# A helical minibinder against nuclear transport factor 2

Our starting design is an 87-residue helical minibinder, and its target is nuclear transport factor 2.

Target sequence: MFVILLMFFSRLSQNLTRLYLDKATLVWNGNAVSGNDALADFFDSLPSSEFQVQTLDCQPVHEQATQGQTTLLVVTGGTVKFEGNKQRFFNQNFLLTAQATPNNDQPVWKIASDCFRFQDWSS

Starting design: SNPAIKSFALSAASVLFEVLIEKYEKEGMSPEEAAEILREFLKEAGLDIDEAYEAIKNQLKDNFSEDEFEKYMQYLKTVMKLIKKMN

Structure prediction before any mutation:
Amino acid sequence: MFVILLMFFSRLSQNLTRLYLDKATLVWNGNAVSGNDALADFFDSLPSSEFQVQTLDCQPVHEQATQGQTTLLVVTGGTVKFEGNKQRFFNQNFLLTAQATPNNDQPVWKIASDCFRFQDWSS
Amino acid sequence: SNPAIKSFALSAASVLFEVLIEKYEKEGMSPEEAAEILREFLKEAGLDIDEAYEAIKNQLKDNFSEDEFEKYMQYLKTVMKLIKKMN
């Protein structure tokens, strides 16, 4: 379920930034991109892509590590094909946080951290 | 499944519907096209349509004035009715 959401929203690139915190950080193959404007520009720079997510792990992060912020770690791996390029292996990890709202009992979940890396091993 | 993952998926459905509102108002997207997009998302995410309706309604109420909320609620109801006919 969750992985399919991320794949679906990645194809909508411009709208994807609404799922991110204002100060969220992406690390793309070791290169940091911070903030909604930079993220939107970065996502717009990417070709169309098709993801085949083969593995997904999801677990709560212990409250002591997050100073009480409700936080979920999501770890994905699989293959991706960017238009004009050959298919590659990837790993992508997210930290999701629940944002409390003053007048709503339902929290708003957003991406605080996104880490993506191609994982092509020559052998 | 994990309730936090489902809650994130419902938040994403709400964001998608706000994008569909913008496309409707700025680009003239038909309710039928919006319904196909939202239906595909709900199917891929494995979300119950009635739960998604309630989550989207709550976000519209939080995010918009009373006048805008009434307008966008009518649009949401139209879109959901179309999704149910497609299923």

The binder's first helix lies across a hydrophobic patch formed by target F2, L5, C58, L96 and W109, and extends to a salt bridge with target R18. Its second helix meets target I4, L5 and F8.

All structures and effects here come from comparing computed models of the complex, and none is measured. Every swap is in the binder, and each variant is compared with the parent sequence, the best design up to that point.

## The edges of the interface

We begin with E22W and F41L. Binder E22 makes the salt bridge to target R18, and F41 rests on target L5 and F8. The pair is predicted to destabilize the complex. The model cannot place this variant reliably, so we can only suspect the lost charge or the lost aromatic ring.

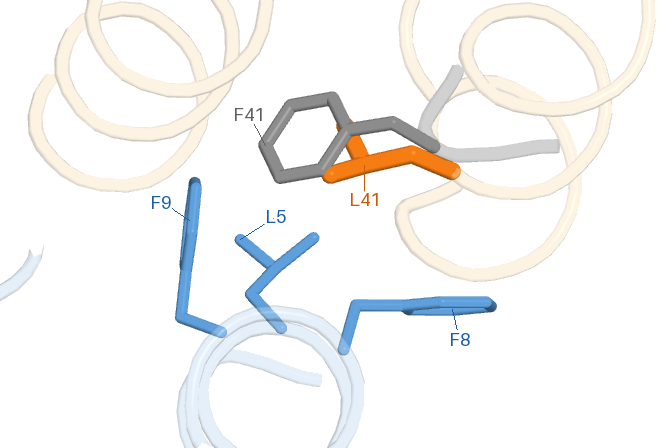
F41L near target L5, F8 and F9, with the old side chain gray, the new one orange and target residues blue. Dashes in these pictures mark polar contacts in a single prediction; the description keeps to bonds found in a majority of the models.

Next come E44Q and D62G, where E44 lies against target I4 and D62 grazes target N103 and N104. Predicted binding is about the same. The binder's placement is uncertain, which leaves no contacts to interpret.

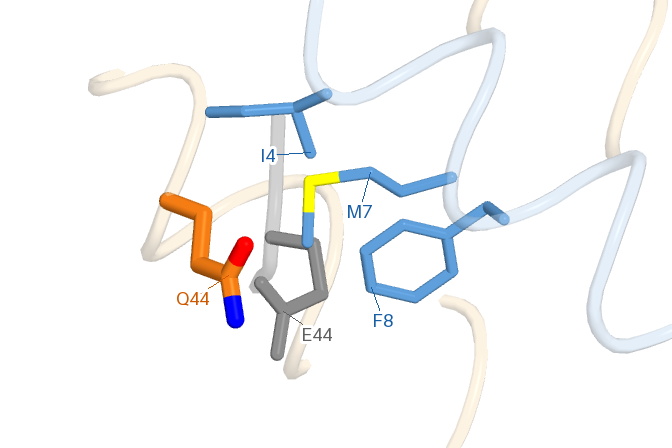
E44Q near target I4, M7 and F8.

S11G and E18R change a serine that brushes target P107, V108 and W109 and a glutamate just within reach of target R18. These swaps are expected to hurt. No dependable structure emerges, though glycine could loosen the helix and arginine could repel target R18.

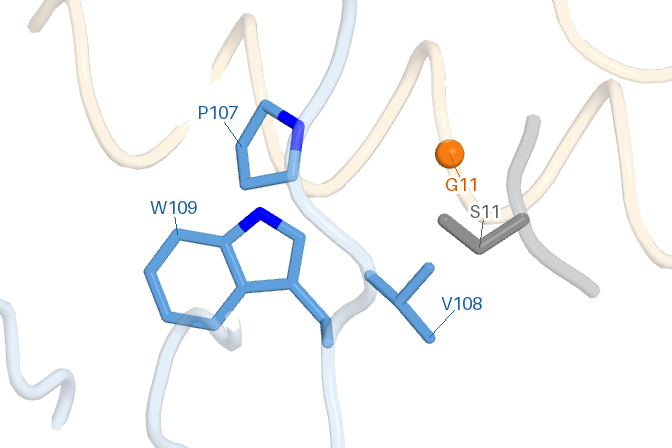
S11G near target P107, V108 and W109.

## Helix 1 and the hydrophobic patch

Now consider F8M with V15Y. Binder F8 sits against target F2, L96 and W109, and V15 against target R18 and L19. This variant is more likely to bind, by the model, and becomes the parent sequence. The binder shifts: M8 adds target M1 and L72 to the old contacts, while Y15 meets target F2, L5, F9 and L19 and hydrogen-bonds to the backbone of W109. Flexible methionine may fit the patch better than a rigid ring, but either swap could be responsible.

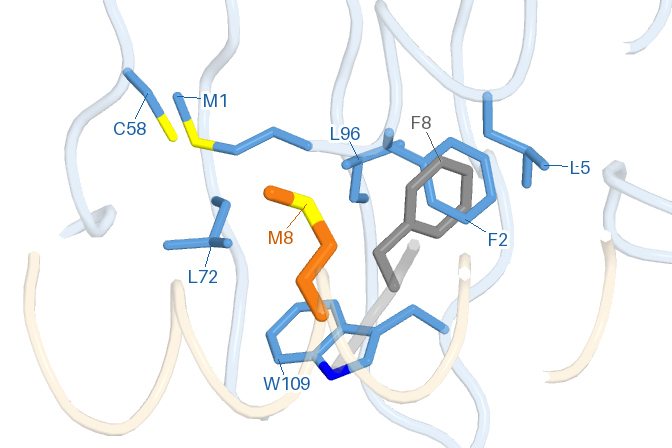
F8M among target M1, F2, L72, L96 and W109.

I5M and E40I replace an isoleucine touching target C58 and L72 and a glutamate that contacts target F8 and forms a salt bridge with target R11. Together they are predicted to weaken binding. M5 trades target L72 for F2, I40 finds no lasting partner, and binder M8 and Y15 lose some contacts. The missing salt bridge and the disturbed packing may both contribute.

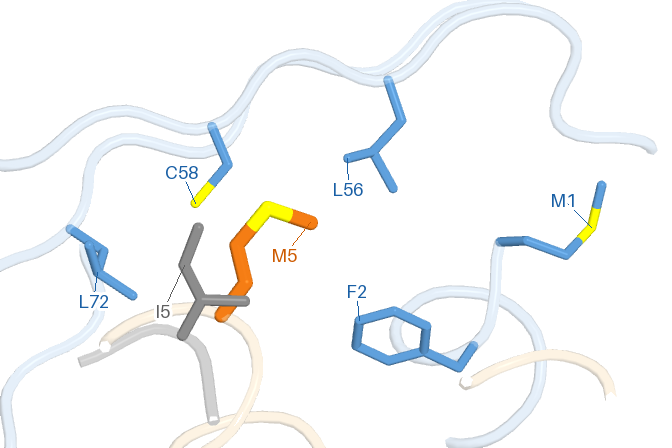
I5M near target F2, C58 and L72.

With M8V and I37M, we alter the methionine spanning target M1, F2, L72, L96 and W109, and an isoleucine beside target F8. The model expects little change, so the parent sequence stays. V8 loses target M1 and L72, while M37 gains target L12, so a loss and a gain may cancel.

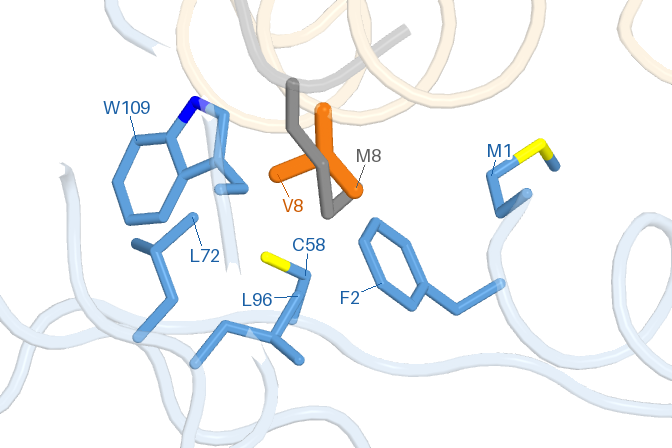
M8V among target M1, F2, L72, L96 and W109.

The next variant carries S7L and N58L. Binder S7 nestles against target W109 and hydrogen-bonds to it, while N58 only skims target N104. It is far less likely to bind, by the model. Its position on the target is unresolved, but leucine cannot make serine's side-chain hydrogen bond and may crowd the tryptophan.

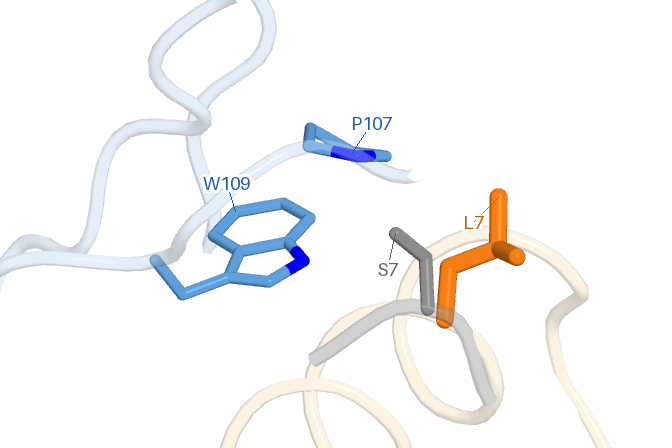
S7L beside target P107 and W109.

L16F and L20Y put rings in place of two leucines, the first against target F8 and the second at the fringe of target L12. The combination is expected to hurt. Crowding is plausible, though without a trustworthy structure it remains a guess.

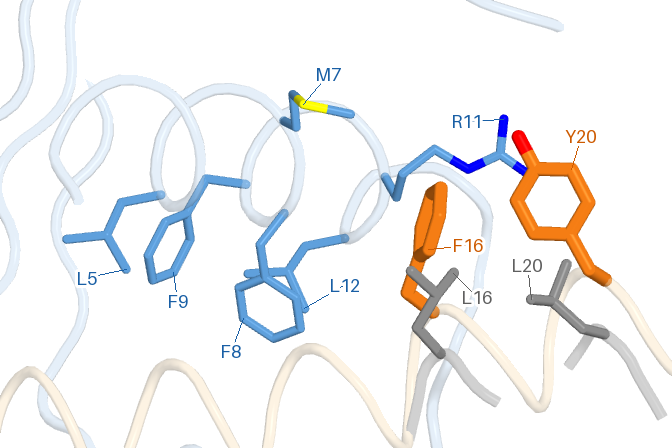
L16F and L20Y near target F8, F9, R11 and L12.

## The target's N-terminal helix and the adjoining strands

In A12M with I37W, the alanine faces target F2 and L5, and the isoleucine touches target F8. The pair is predicted to stabilize the complex greatly, and we carry both swaps forward. M12 extends to target W109 and W37 adds target R11, even as binder Y15 releases target F2 and F9. Methionine probably fills space that alanine leaves empty, and tryptophan offers a broad face to the target helix.

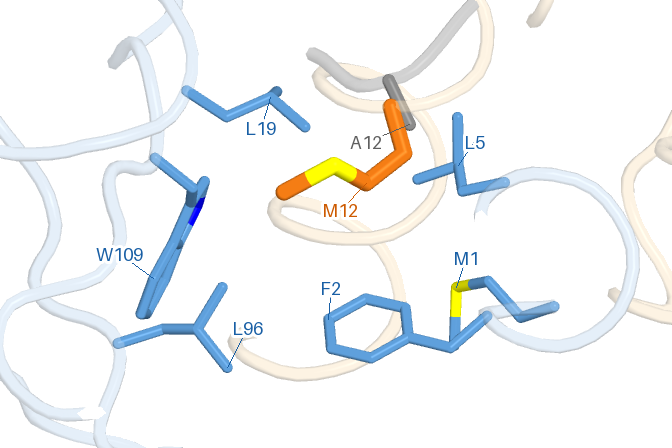
A12M among target F2, L5, L19 and W109.

M8V now comes with F41Y. In this parent sequence, M8 touches target M1, F2, L72 and W109, and F41 touches target I4. Predicted binding weakens. Y41 adds target L5 and F8, but V8 gives up target M1 and L72 while gaining L96, and binder A4 moves from target W109 to L72. Valine may be too short to maintain the parent's packing.

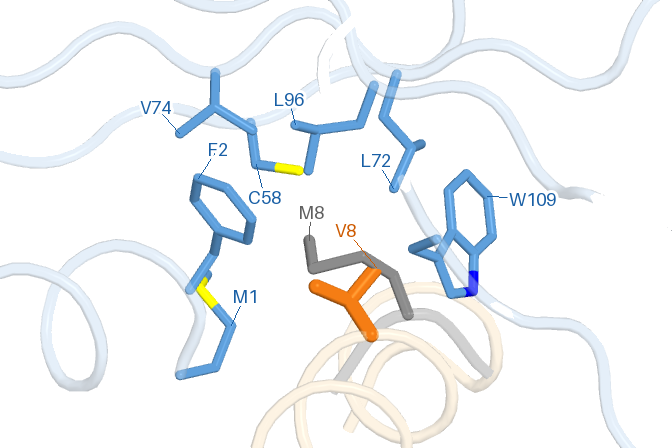
M8V near target M1, F2, L72 and W109.

Take I5M together with M8V, at neighboring positions that share target L72, with I5 also on target C58. This is predicted to destabilize the complex. M5 reaches target M1 and keeps C58, but neither new side chain touches L72. Moving the methionine one helical turn apparently does not reproduce the fit.

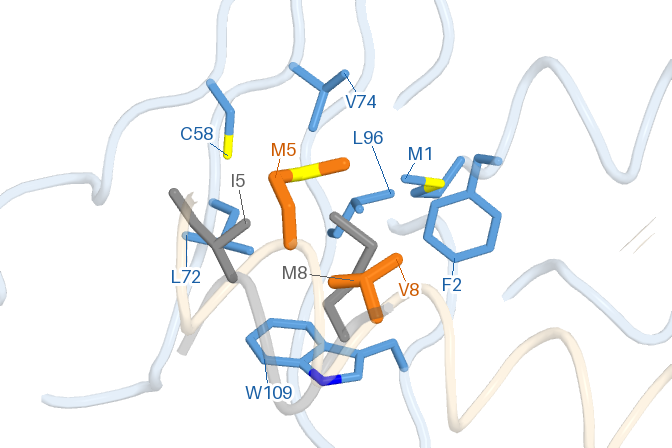
M8V and I5M near target M1, F2, C58 and L72.

Then we pair M8V, at the same hydrophobic site, with Q59R, where the glutamine lightly meets target Q106 and V108. The model expects this to hurt badly. R59 settles against V108, while V8 again loses target M1 and L72. Those familiar losses may contribute, but the contacts do not explain so large a drop.

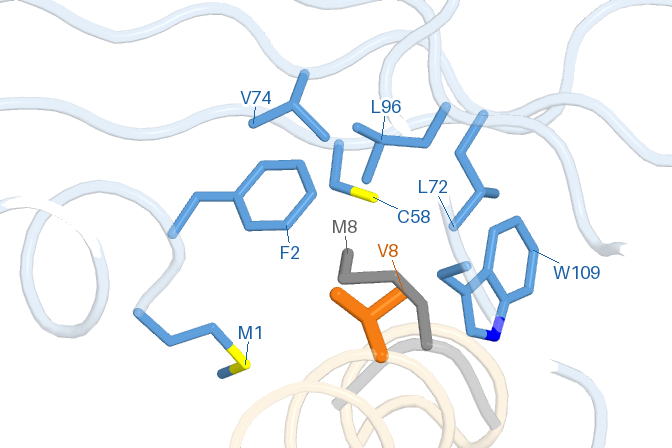
M8V with target F2, L72, L96 and W109.

## Helix 1 and the surrounding loops

K23V and N58Y act at opposite margins. Binder K23 leans on target L12 and hydrogen-bonds to its backbone, and N58 grazes target N104 and Q106. By the model, the variant is less likely to bind. V23 keeps the nonpolar contact without the hydrogen bond, a likely cost, and Y58 gains no real grip.

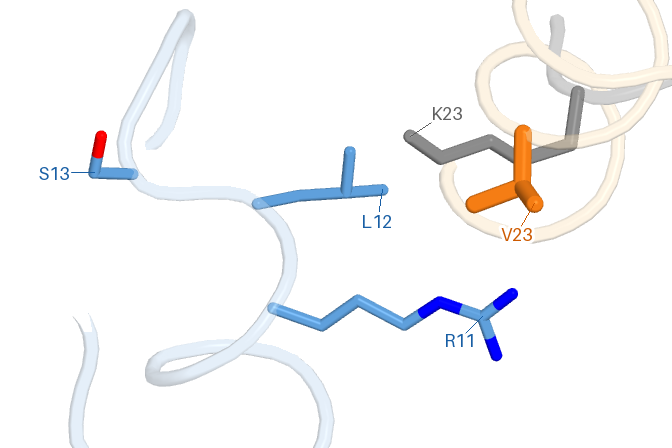
K23V beside target R11, L12 and S13.

S7D and M12A change the serine bonded to target W109 and the methionine spanning target F2, L5 and W109. They are predicted to weaken binding sharply. D7 retains the hydrogen bond but loses its close packing, and A12 touches only target L5. Both withdraw nonpolar contact from W109, and a charge beside this hydrophobic patch may add to the cost.

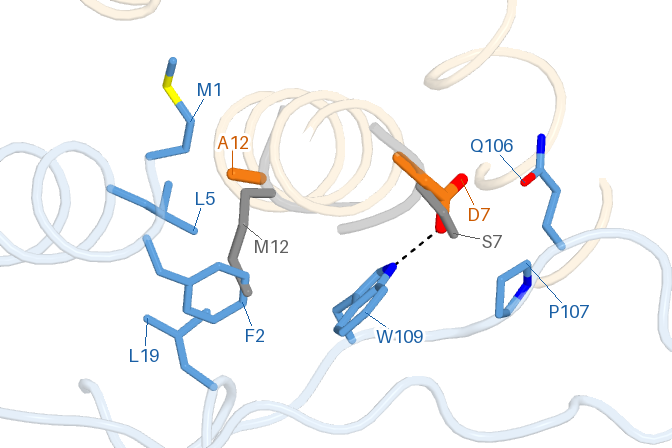
M12A and S7D near target F2, L5 and W109.

We turn to Y15T with F41Y. Binder Y15 now lies against target R18 and L19, and F41 against target I4. The predicted stability of the complex hardly moves, and neither swap is kept. T15 only brushes its old partners, and Y41 just reaches target M1. The ring at position 15 may matter little in this parent, unless the two effects offset each other.

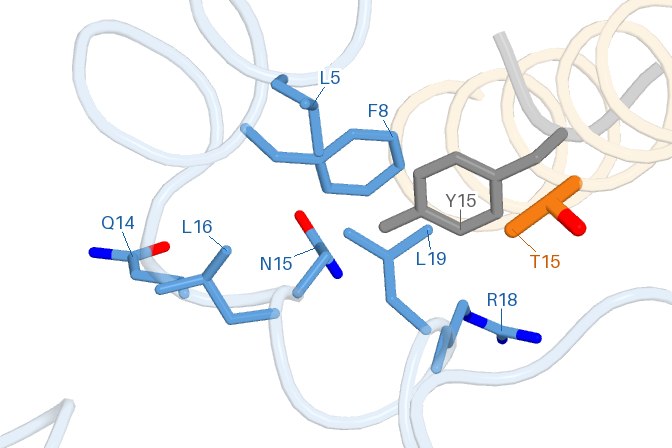
Y15T near target R18 and L19.

F41Y and Q59R now appear together, replacing the phenylalanine on target I4 and the glutamine at the edge of target Q106 and V108. The pair is expected to help, and it gives us a new parent sequence. Y41 covers target M1, I4 and L5, while R59 lies against V108 and hydrogen-bonds to the backbone of Q106, plausibly securing both flanks. Each swap fared poorly alongside M8V, which suggests that valine was the liability in those variants.

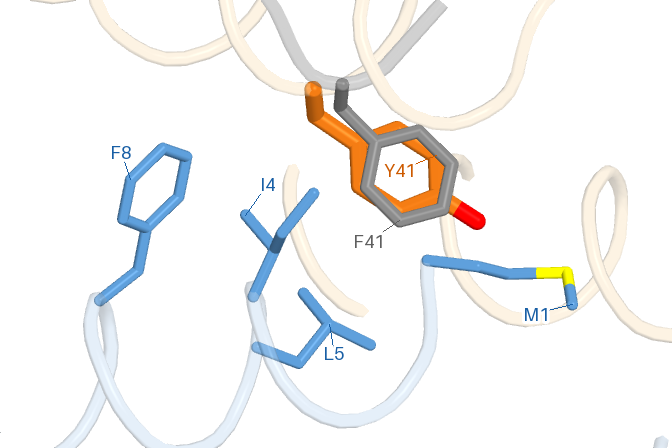
F41Y against target M1, I4, L5 and F8.

Y15T and I49D change the tyrosine on target R18 and L19 and an isoleucine with no consistent target contact. Binding is predicted to stay much the same, so we keep the parent sequence. T15 still touches R18, and D49 has no regular partner. Binder E18 loses a salt bridge and R59 its hydrogen bond, so the contacts do not readily explain this tolerance.

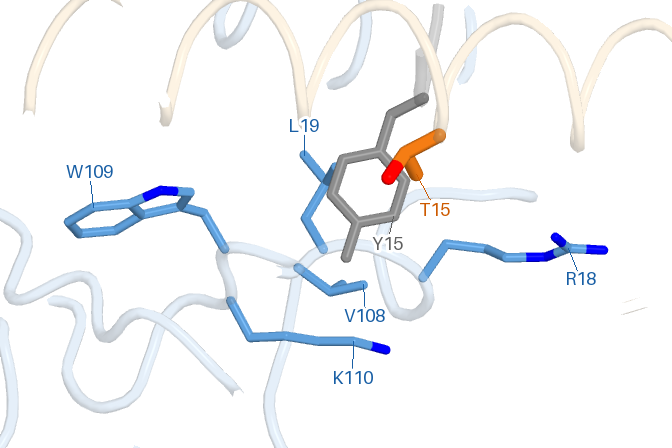
Y15T near target R18, L19 and W109.

A4L and M8V enlarge an alanine on target W109 and shorten the methionine on target M1, L72 and W109. The variant is predicted to destabilize the complex. L4 adds target P60 and L72, but V8 loses target M1 and L72, and binder I5 also leaves L72. Extra bulk nearby does not seem to replace methionine's reach.

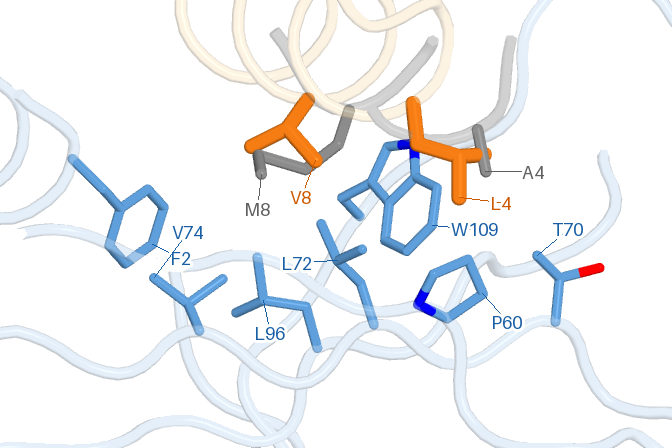
M8V and A4L near target F2, P60, L72 and W109.

## The whole interface

The best design carries F8M, A12M, V15Y, I37W, F41Y and Q59R. It is far more likely to bind than the starting design, by the model, and its interface is predicted with confidence.

Final design: SNPAIKSMALSMASYLFEVLIEKYEKEGMSPEEAAEWLREYLKEAGLDIDEAYEAIKNRLKDNFSEDEFEKYMQYLKTVMKLIKKMN

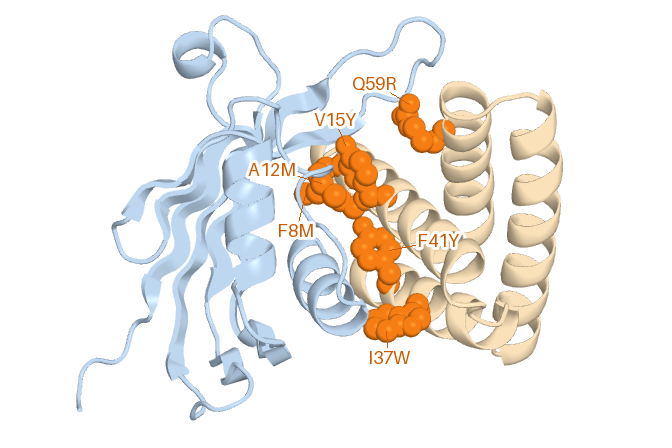
The final complex, with the target pale blue, the binder pale orange and side chains that differ from the start as orange spheres.

So what does this target want? The predictions favor long, flexible, nonpolar side chains at binder positions 8 and 12, covering target M1, F2, L5, L72 and W109. Around them sit isoleucine at 5, against target C58 and L72, and small serines at 7 and 11 that hydrogen-bond to target W109. Large aromatics at 37 and 41 suit the target's N-terminal helix.

At the rim, the favored design keeps binder E18 and E22 paired with target R18, while binder K23 and R59 reach the backbone of target L12 and Q106. Position 15 appears to accept either tyrosine or threonine.

The predictions argue against shortening the methionines, putting bulk or charge at 7, adding rings at 16 and 20, or removing polar partners from the rim. Because every swap comes with a second one, these preferences for single positions remain inferences.